The target is 2-amino-4-hydroxy-6-hydroxymethyldihydropteridine pyrophosphokinase from Prevotellaceae.

Target sequence: MAENKKLILSLGSNYNHEKNITEAISLLKKMFGKDDIVFSRQLWTNPIDIKSDKFLNCILFTHTSCGLDEVEKNMKELERICGRTKEEKKENIIKIDIDILQYGDLKLHDKDWARGYVKELMKECPF

Starting minibinder: SLEERAAALWRAAVAALRLQKELEEAGGPSGEIDRVIDALLRELRRMSRENARRMERRARRRRQ

Modelled complex:
């Protein structure tokens, strides 16, 4: 029997930031349900390891009945729907990035958890 | 299983979203696809709420 796992996602964009973040938030609210998703405020960060414009980031909190591998595939598909392409990524253009920070009790992307913006936005976690 | 059904509903909704985007880019109507997406997601959310209620009831019984 499937369990309803806590899911924490990170959103980021370095191109047409407000438009792309707003569209991603709208899509995620639709997919996860408005009553089961909470978004943090948005913060600007400097890019790491790439030359690009600054990133606009937020964190969202929701649940899933899917396994981790399925969630990873689902988030990659949502990125593509939001307009992410391999060609633009090669040019350091990230219209949207959706990363899994936590699935149930499992924390992922250890380097992201060390970042100041993640620590700040996690204060808004409703769990 | 409930997990398999939830995954199938999610994937169907994503596929419908991709089709909706393709129809809009081709200049066609997309409103009926939106209704399909909403129906799939409504069913997914209904199943998630029922599962949460079932697990809550089981947790209470085990404490007693």
């Amino acid at each position: 029997m499937a369990e309803n796992k806590k899911l924490i996602l990170s959103l980021g964009s370095n191109y047409n930031h407000e438009k792309n973040i707003t569209e991603a938030i709208s899509l995620l609210k639709k997919m996860f349900g408005k009553d089961d998703i909470v978004f943090s405020r948005q913060l600007w960060t400097n890019p790491i390891d790439i030359k690009s414009d600054k990133f606009l980031n937020c964190i969202l909190f929701t649940h899933t009945s899917c396994g981790l591998d399925e969630v990873e595939k689902n988030m990659k598909e949502l990125e593509r729907i939001c307009g992410r392409t391999k060609e633009e990524k090669k040019e350091n253009i990230i219209k949207i990035d959706i990363d899994i920070l936590q699935y149930g009790d499992l924390k992922l992307h250890d380097k992201d958890w060390a970042r100041g913006y993640v620590k700040e936005l996690m204060k808004e976690c409703p769990f | 299983s409930l997990e398999e059904r939830a995954a199938a509903l999610w994937r169907a909704a994503v596929a419908a979203l991709r089709l909706q985007k393709e129809l809009e880019e081709a200049g066609g109507p997309s409103g009926e696809i939106d209704r399909v997406i909403d129906a799939l997601l409504r069913e997914l959310r209904r199943m998630s709420r029922e599962n949460a209620r079932r697990m809550e009831r089981r947790a209470r019984r085990r404490r007693q």

All structures and outcomes here come from computation, not from measurement.

Problem 1. What does G27L, in the binder's first helix, do to the starting design?

Solution. Computed binding goes up sharply, and this becomes the working design. Neither glycine nor leucine touches the target consistently, but the binder shifts. Its W10 gains target C66 and loses M75, and its V14 gains target M31 and N74. Binder L17 leaves target I81, and binder E3 loses its hydrogen bond to the target's G67 backbone. The benefit is probably indirect, perhaps from replacing a flexible glycine with a good helix former.

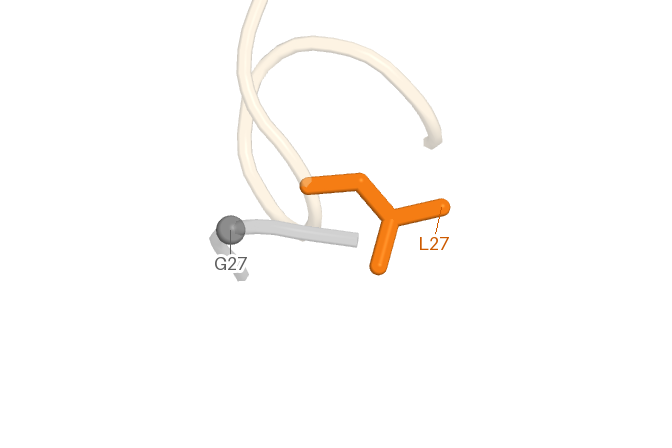
G27L, with the old residue gray and the new one orange; target residues, blue in close-ups, are too distant to appear. These views use one predicted model apiece and draw its polar contacts as dashes; only those that persist from model to model count as bonds in the text.

Problem 2. How does the design fare with D38I, which puts a branched hydrocarbon in place of an acid in the second helix?

Solution. It ranks far worse, so D38 stays. The aspartate only grazes target K30 in this pose, and isoleucine has no lasting partner. Target E3 gains a salt bridge with binder R63 but loses its packing with binder M55. These contacts hardly explain so large a drop, though a negative charge near the target's lysine may matter.

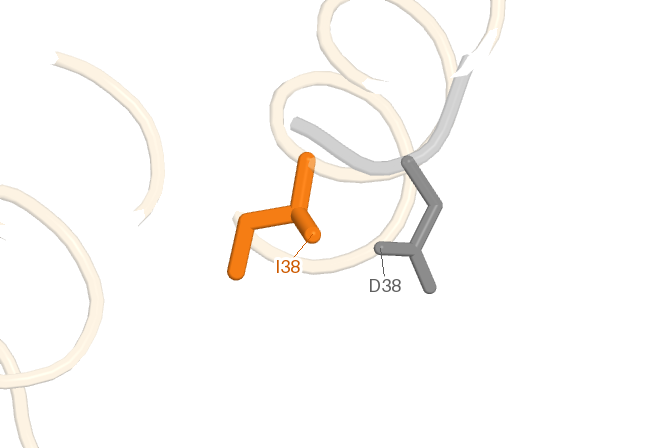
D38I, with the old binder overlaid on the new pose and no target residue near enough to draw.

Problem 3. What follows when L2D, A13K and E24R enter the first helix together?

Solution. The combination is predicted to strengthen binding, and all three changes are kept. None of the old residues has a steady target contact, nor does D2. The longer K13 packs against target M31 and hydrogen-bonds to its backbone, while R24 lies near the like charge of target K30. Binder W10 regains target M75, and binder R45 settles against target K30 and M31. K13 looks useful, but this trial cannot apportion the credit.

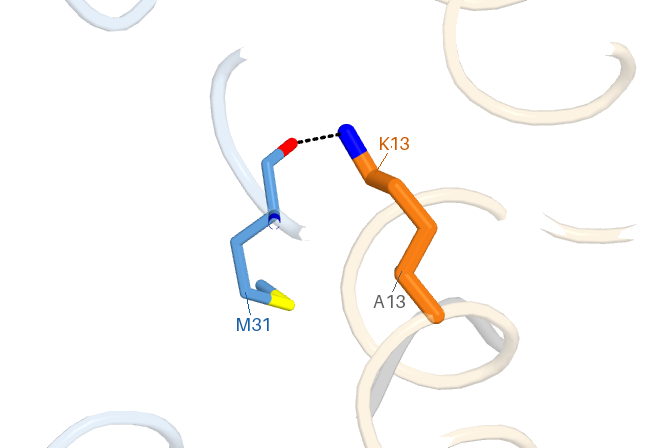
A13K beside target M31.

Problem 4. Does A8L, a larger hydrophobic side chain in the first helix, make a difference?

Solution. Computed binding is essentially unchanged, and A8 remains. Neither residue engages the target, so the added bulk presumably has nothing there to pack against.

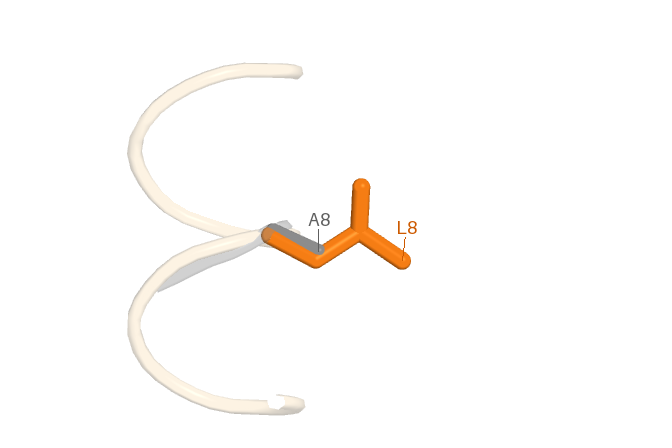
A8L, with no target residue within drawing range.

Problem 5. R11S swaps a long, charged side chain in the first helix for a short, polar one. What is the result?

Solution. The variant ranks about the same, and the working design keeps R11. Arginine's salt bridge to target E70 gives way to a hydrogen bond from serine to the same glutamate. A polar partner for E70 may be enough, with or without a charge.

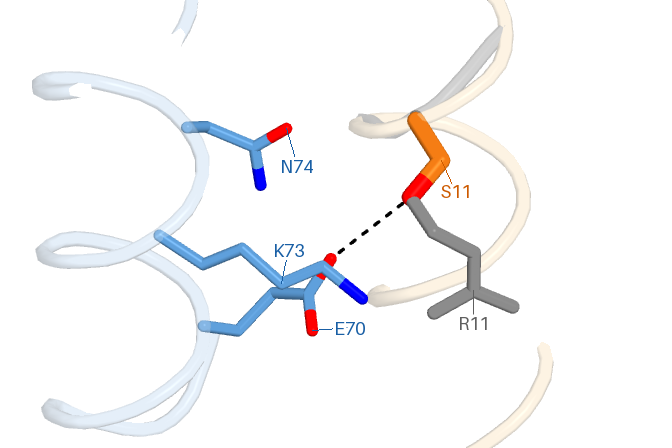
R11S with target E70, K73 and N74.

Problem 6. What happens when R24E restores the original glutamate in the first helix?

Solution. Computed binding goes down, so R24 is retained. Arginine sits near the positive target K30, which looks unfavorable, whereas glutamate makes no steady contact. Yet with glutamate, K30 loses its salt bridge to binder D38 and its packing with binder R45. This reversal isolates one change from trial 3 and shows that R24 contributes, possibly by influencing how K30 meets the second helix.

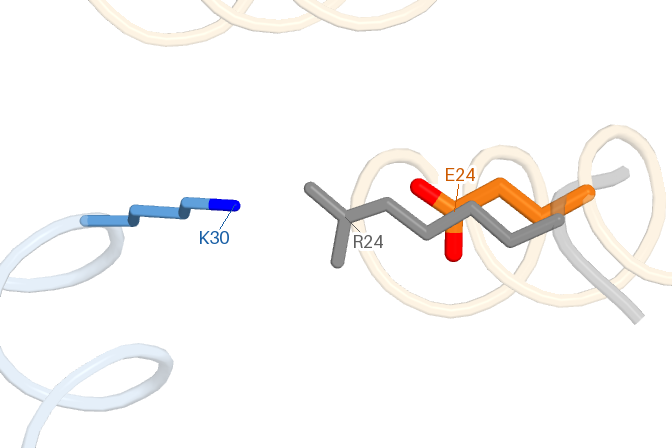
R24E near target K30.

Problem 7. How does the calculation treat L17F, an aromatic ring midway along the first helix?

Solution. It is strongly disfavored, and L17 stays. Leucine nestles against L27, K30 and M31 on a target helix; phenylalanine keeps L27 and K30 but trades M31 for I81. Binder W10 and V14 gain target L78 and I81, respectively. However, W10 loses target C66, and target E70 loses both its packing with binder A7 and its salt bridge with binder R11. The ring seems to fit only at the expense of contacts earlier in the helix.

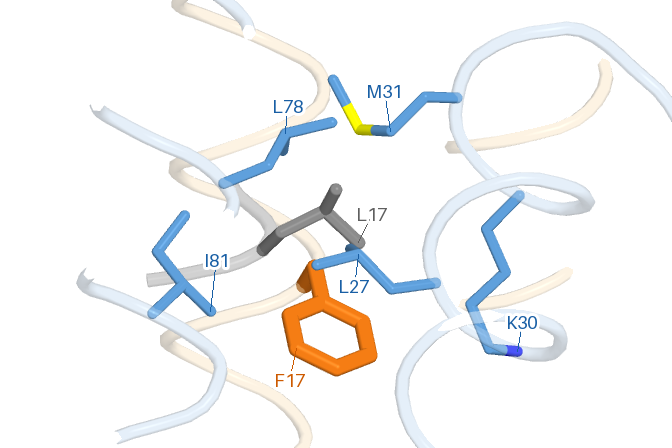
L17F among target L27, K30, M31, L78 and I81.

Problem 8. What is the joint effect of K13N in the first helix and E56D and A59I in the second?

Solution. By the model, this variant is much less likely to bind, and it is dropped. N13 preserves lysine's packing and backbone hydrogen bond with target M31. Binder E56 only brushes target M1 and E3, whereas D56 puts its negative charge close to that glutamate. Binder A59 rests against target E3, but the bulkier I59 scarcely meets it. Repulsion and poorer packing there are plausible causes, though no single change can be blamed.

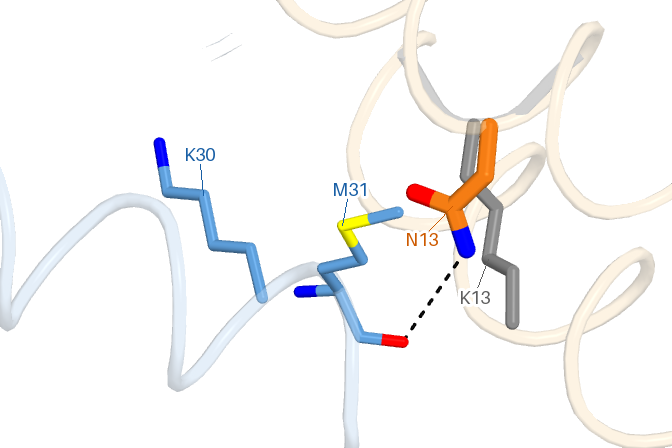
K13N with target K30 and M31.

Problem 9. What does L17H, with its polar ring, do in the middle of the first helix?

Solution. It is predicted to weaken binding greatly, so leucine is kept. Histidine still lies against target L27, but it hydrogen-bonds to K30 in place of packing there and loses M31. Binder W10 exchanges target C66 for L78, binder E56 gains target N4, and target E70 loses its packing with binder A7 and its salt bridge with binder R11. The losses resemble those with phenylalanine, suggesting that a flat ring suits this spot poorly, whatever its polarity.

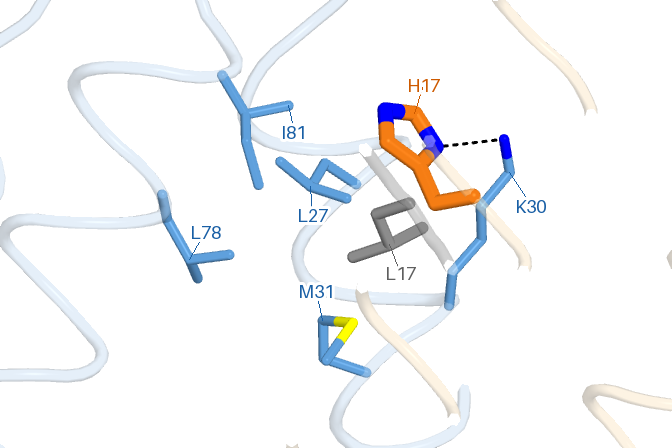
L17H among target L27, K30, M31, L78 and I81.

Problem 10. W10M replaces a large, rigid ring in the first helix with a flexible chain. How does it rank?

Solution. It ranks better, and M10 joins the working design. Both residues pack against target M31, F32, C66 and N74, but methionine reaches V71 where tryptophan touches M75. In this largely hydrophobic patch, formed by target helices and a loop, a slimmer nonpolar side chain may settle more easily.

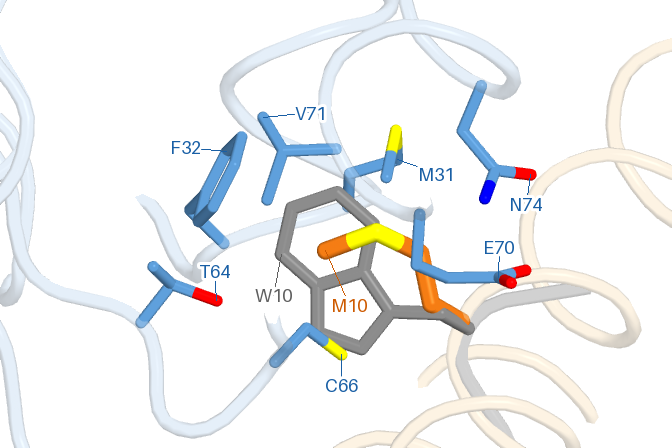
W10M with target M31, F32, T64, C66, E70, V71 and N74.

Problem 11. What comes of combining R5T and K13P in the first helix with G31P in the second?

Solution. The set is disfavored by the calculation and is not carried forward. Binder positions 5 and 31 have no steady target contact before or after. P13 loses lysine's hydrogen bond to the target's M31 backbone and only skims that residue. Binder M10 also loses M31, and target K30 loses its packing with binder L17 and its hydrogen bond with binder Q20. Proline lacks the backbone NH that helices rely on, so either proline could distort the binder, but the changes are not tested separately.

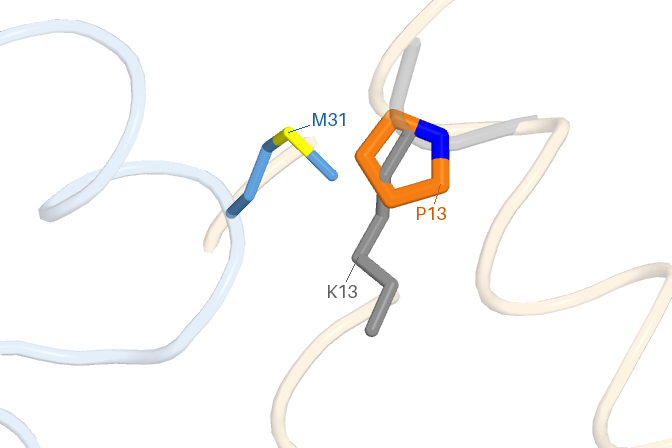
K13P beside target M31.

Problem 12. Does A7N, which adds an amide early in the first helix, alter computed binding?

Solution. It holds about level, and A7 stays. Asparagine keeps alanine's contact with target E70, adds C66 and hydrogen-bonds to the G67 backbone, while binder A6 gains target S65 and C66. Farther along, binder K21 loses its salt bridge to target E23. That loss, or the cost of stripping water from the amide, may offset the gains.

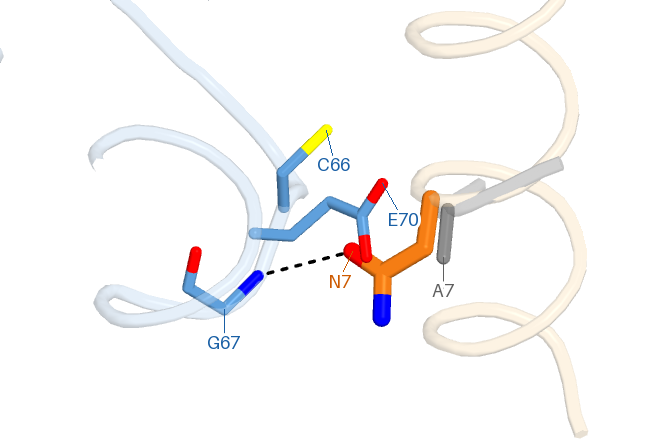
A7N with target C66, G67 and E70.

Problem 13. What is the effect of R63V, which removes a charge at the end of the second helix?

Solution. The calculation has no clear preference, so R63 remains. Arginine makes only glancing contact with target E3, and valine makes none that lasts, so there is apparently little to lose.

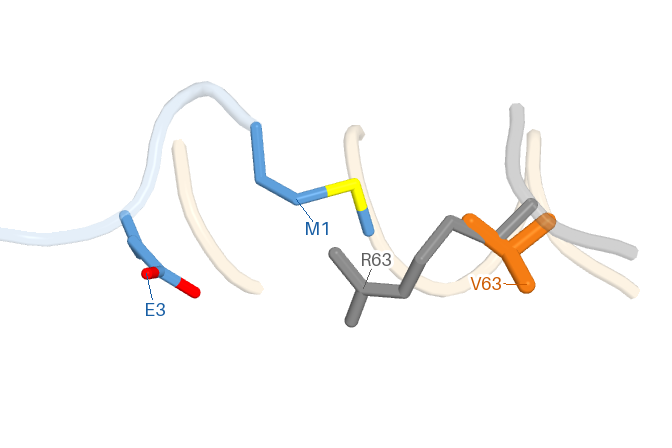
R63V with target M1 and E3.

Problem 14. How do A7Y, M10R and R24W, all in the first helix, fare together?

Solution. Computed binding falls steeply, and none is adopted. The pose shifts, and Y7 lacks alanine's contact with target E70. R10 leaves methionine's hydrophobic patch to form a salt bridge with E70, which binder R11 no longer holds. W24 lies against target E23, S26 and L27, whereas R24 sits near K30. Binder K13 loses its hydrogen bond to target M31, and binder K21 reaches target C82 but nears the like charge of K19. Putting a charge at hydrophobic position 10 is a likely cause, although either new ring may share the blame.

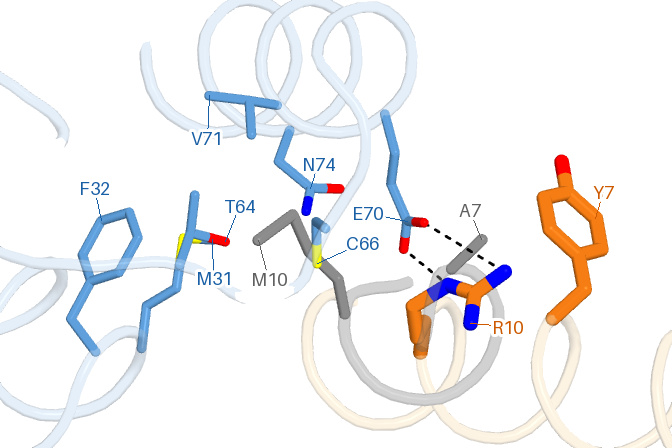
M10R and A7Y with target M31, F32, T64, C66, E70, V71 and N74.

Problem 15. What happens when D38E lengthens an acidic side chain in the second helix?

Solution. By the model, binding is about as likely as before, and D38 is kept. Both acids form a salt bridge with target K30. Taken with the large drop for isoleucine in an earlier working design, this suggests that charge matters more here than exact length.

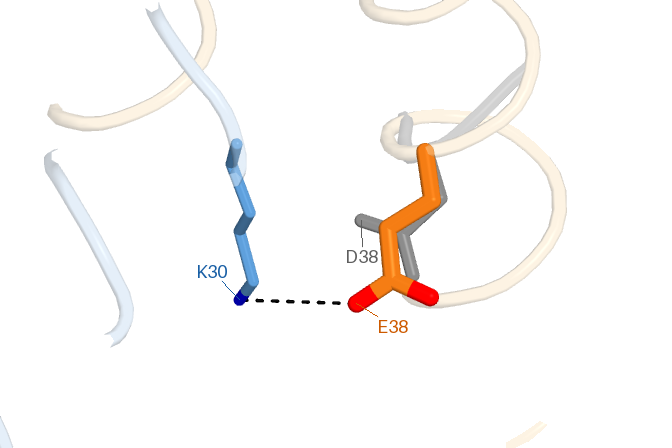
D38E beside target K30.

Problem 16. How does K21H, a shorter and mostly neutral side chain in the first helix, compare?

Solution. It ranks about equally, and K21 stays. Lysine forms a salt bridge with target E23, hydrogen-bonds to the I81 backbone and packs against I81; histidine retains only the packing. The polar contacts appear to add little, perhaps because water competes for them.

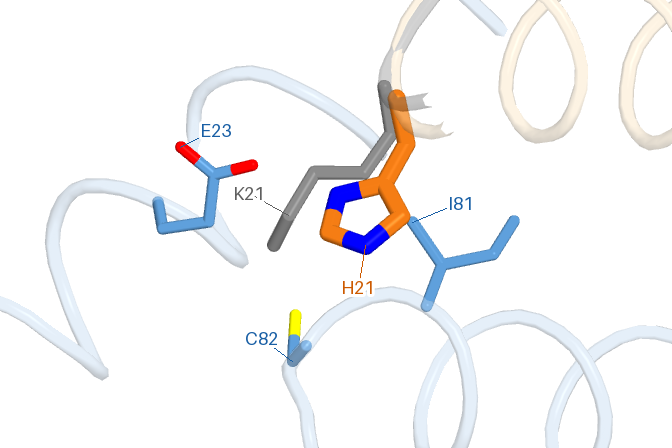
K21H with target E23, I81 and C82.

The best design overall carries L2D, W10M, A13K, E24R and G27L. It ranks far better than the start, and its interface is predicted with confidence.

Final sequence: SDEERAAALMRAKVAALRLQKELREALGPSGEIDRVIDALLRELRRMSRENARRMERRARRRRQ

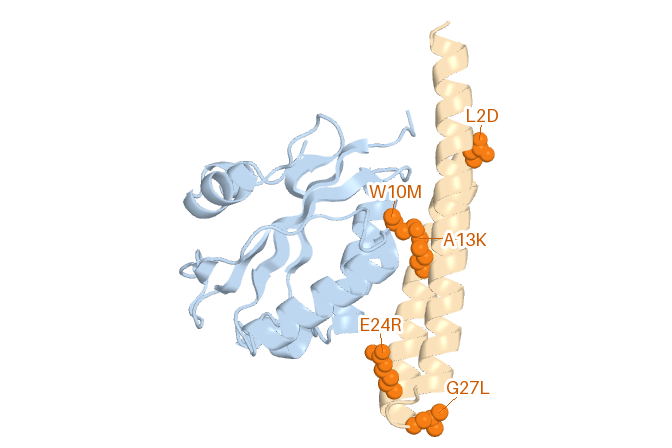
The final complex, with the target pale blue, the binder pale orange and side chains that differ from the start shown as orange spheres.

The predictions favor a binder whose first helix lays nonpolar side chains across the target's helices. Methionine is preferred to tryptophan at binder position 10, against target M31, F32, C66, V71 and N74, with binder V14 alongside. Leucine is preferred at position 17, against target L27, K30 and M31.

Around this core, the calculation favors an acid at binder position 38 for target K30, and accepts arginine or serine at 11 for target E70. Binder K13 and R45 hydrogen-bond to the target backbone at M31 and K30, though neither is tested alone. Leucine over glycine at 27 and arginine over glutamate at 24 are also favored, apparently for indirect reasons.

The predictions argue against phenylalanine or histidine at binder position 17 and isoleucine at 38. Less certainly, because they come from combined changes, they also argue against a charge at 10, prolines in the helices, and pairing aspartate at 56 with isoleucine at 59 near target E3.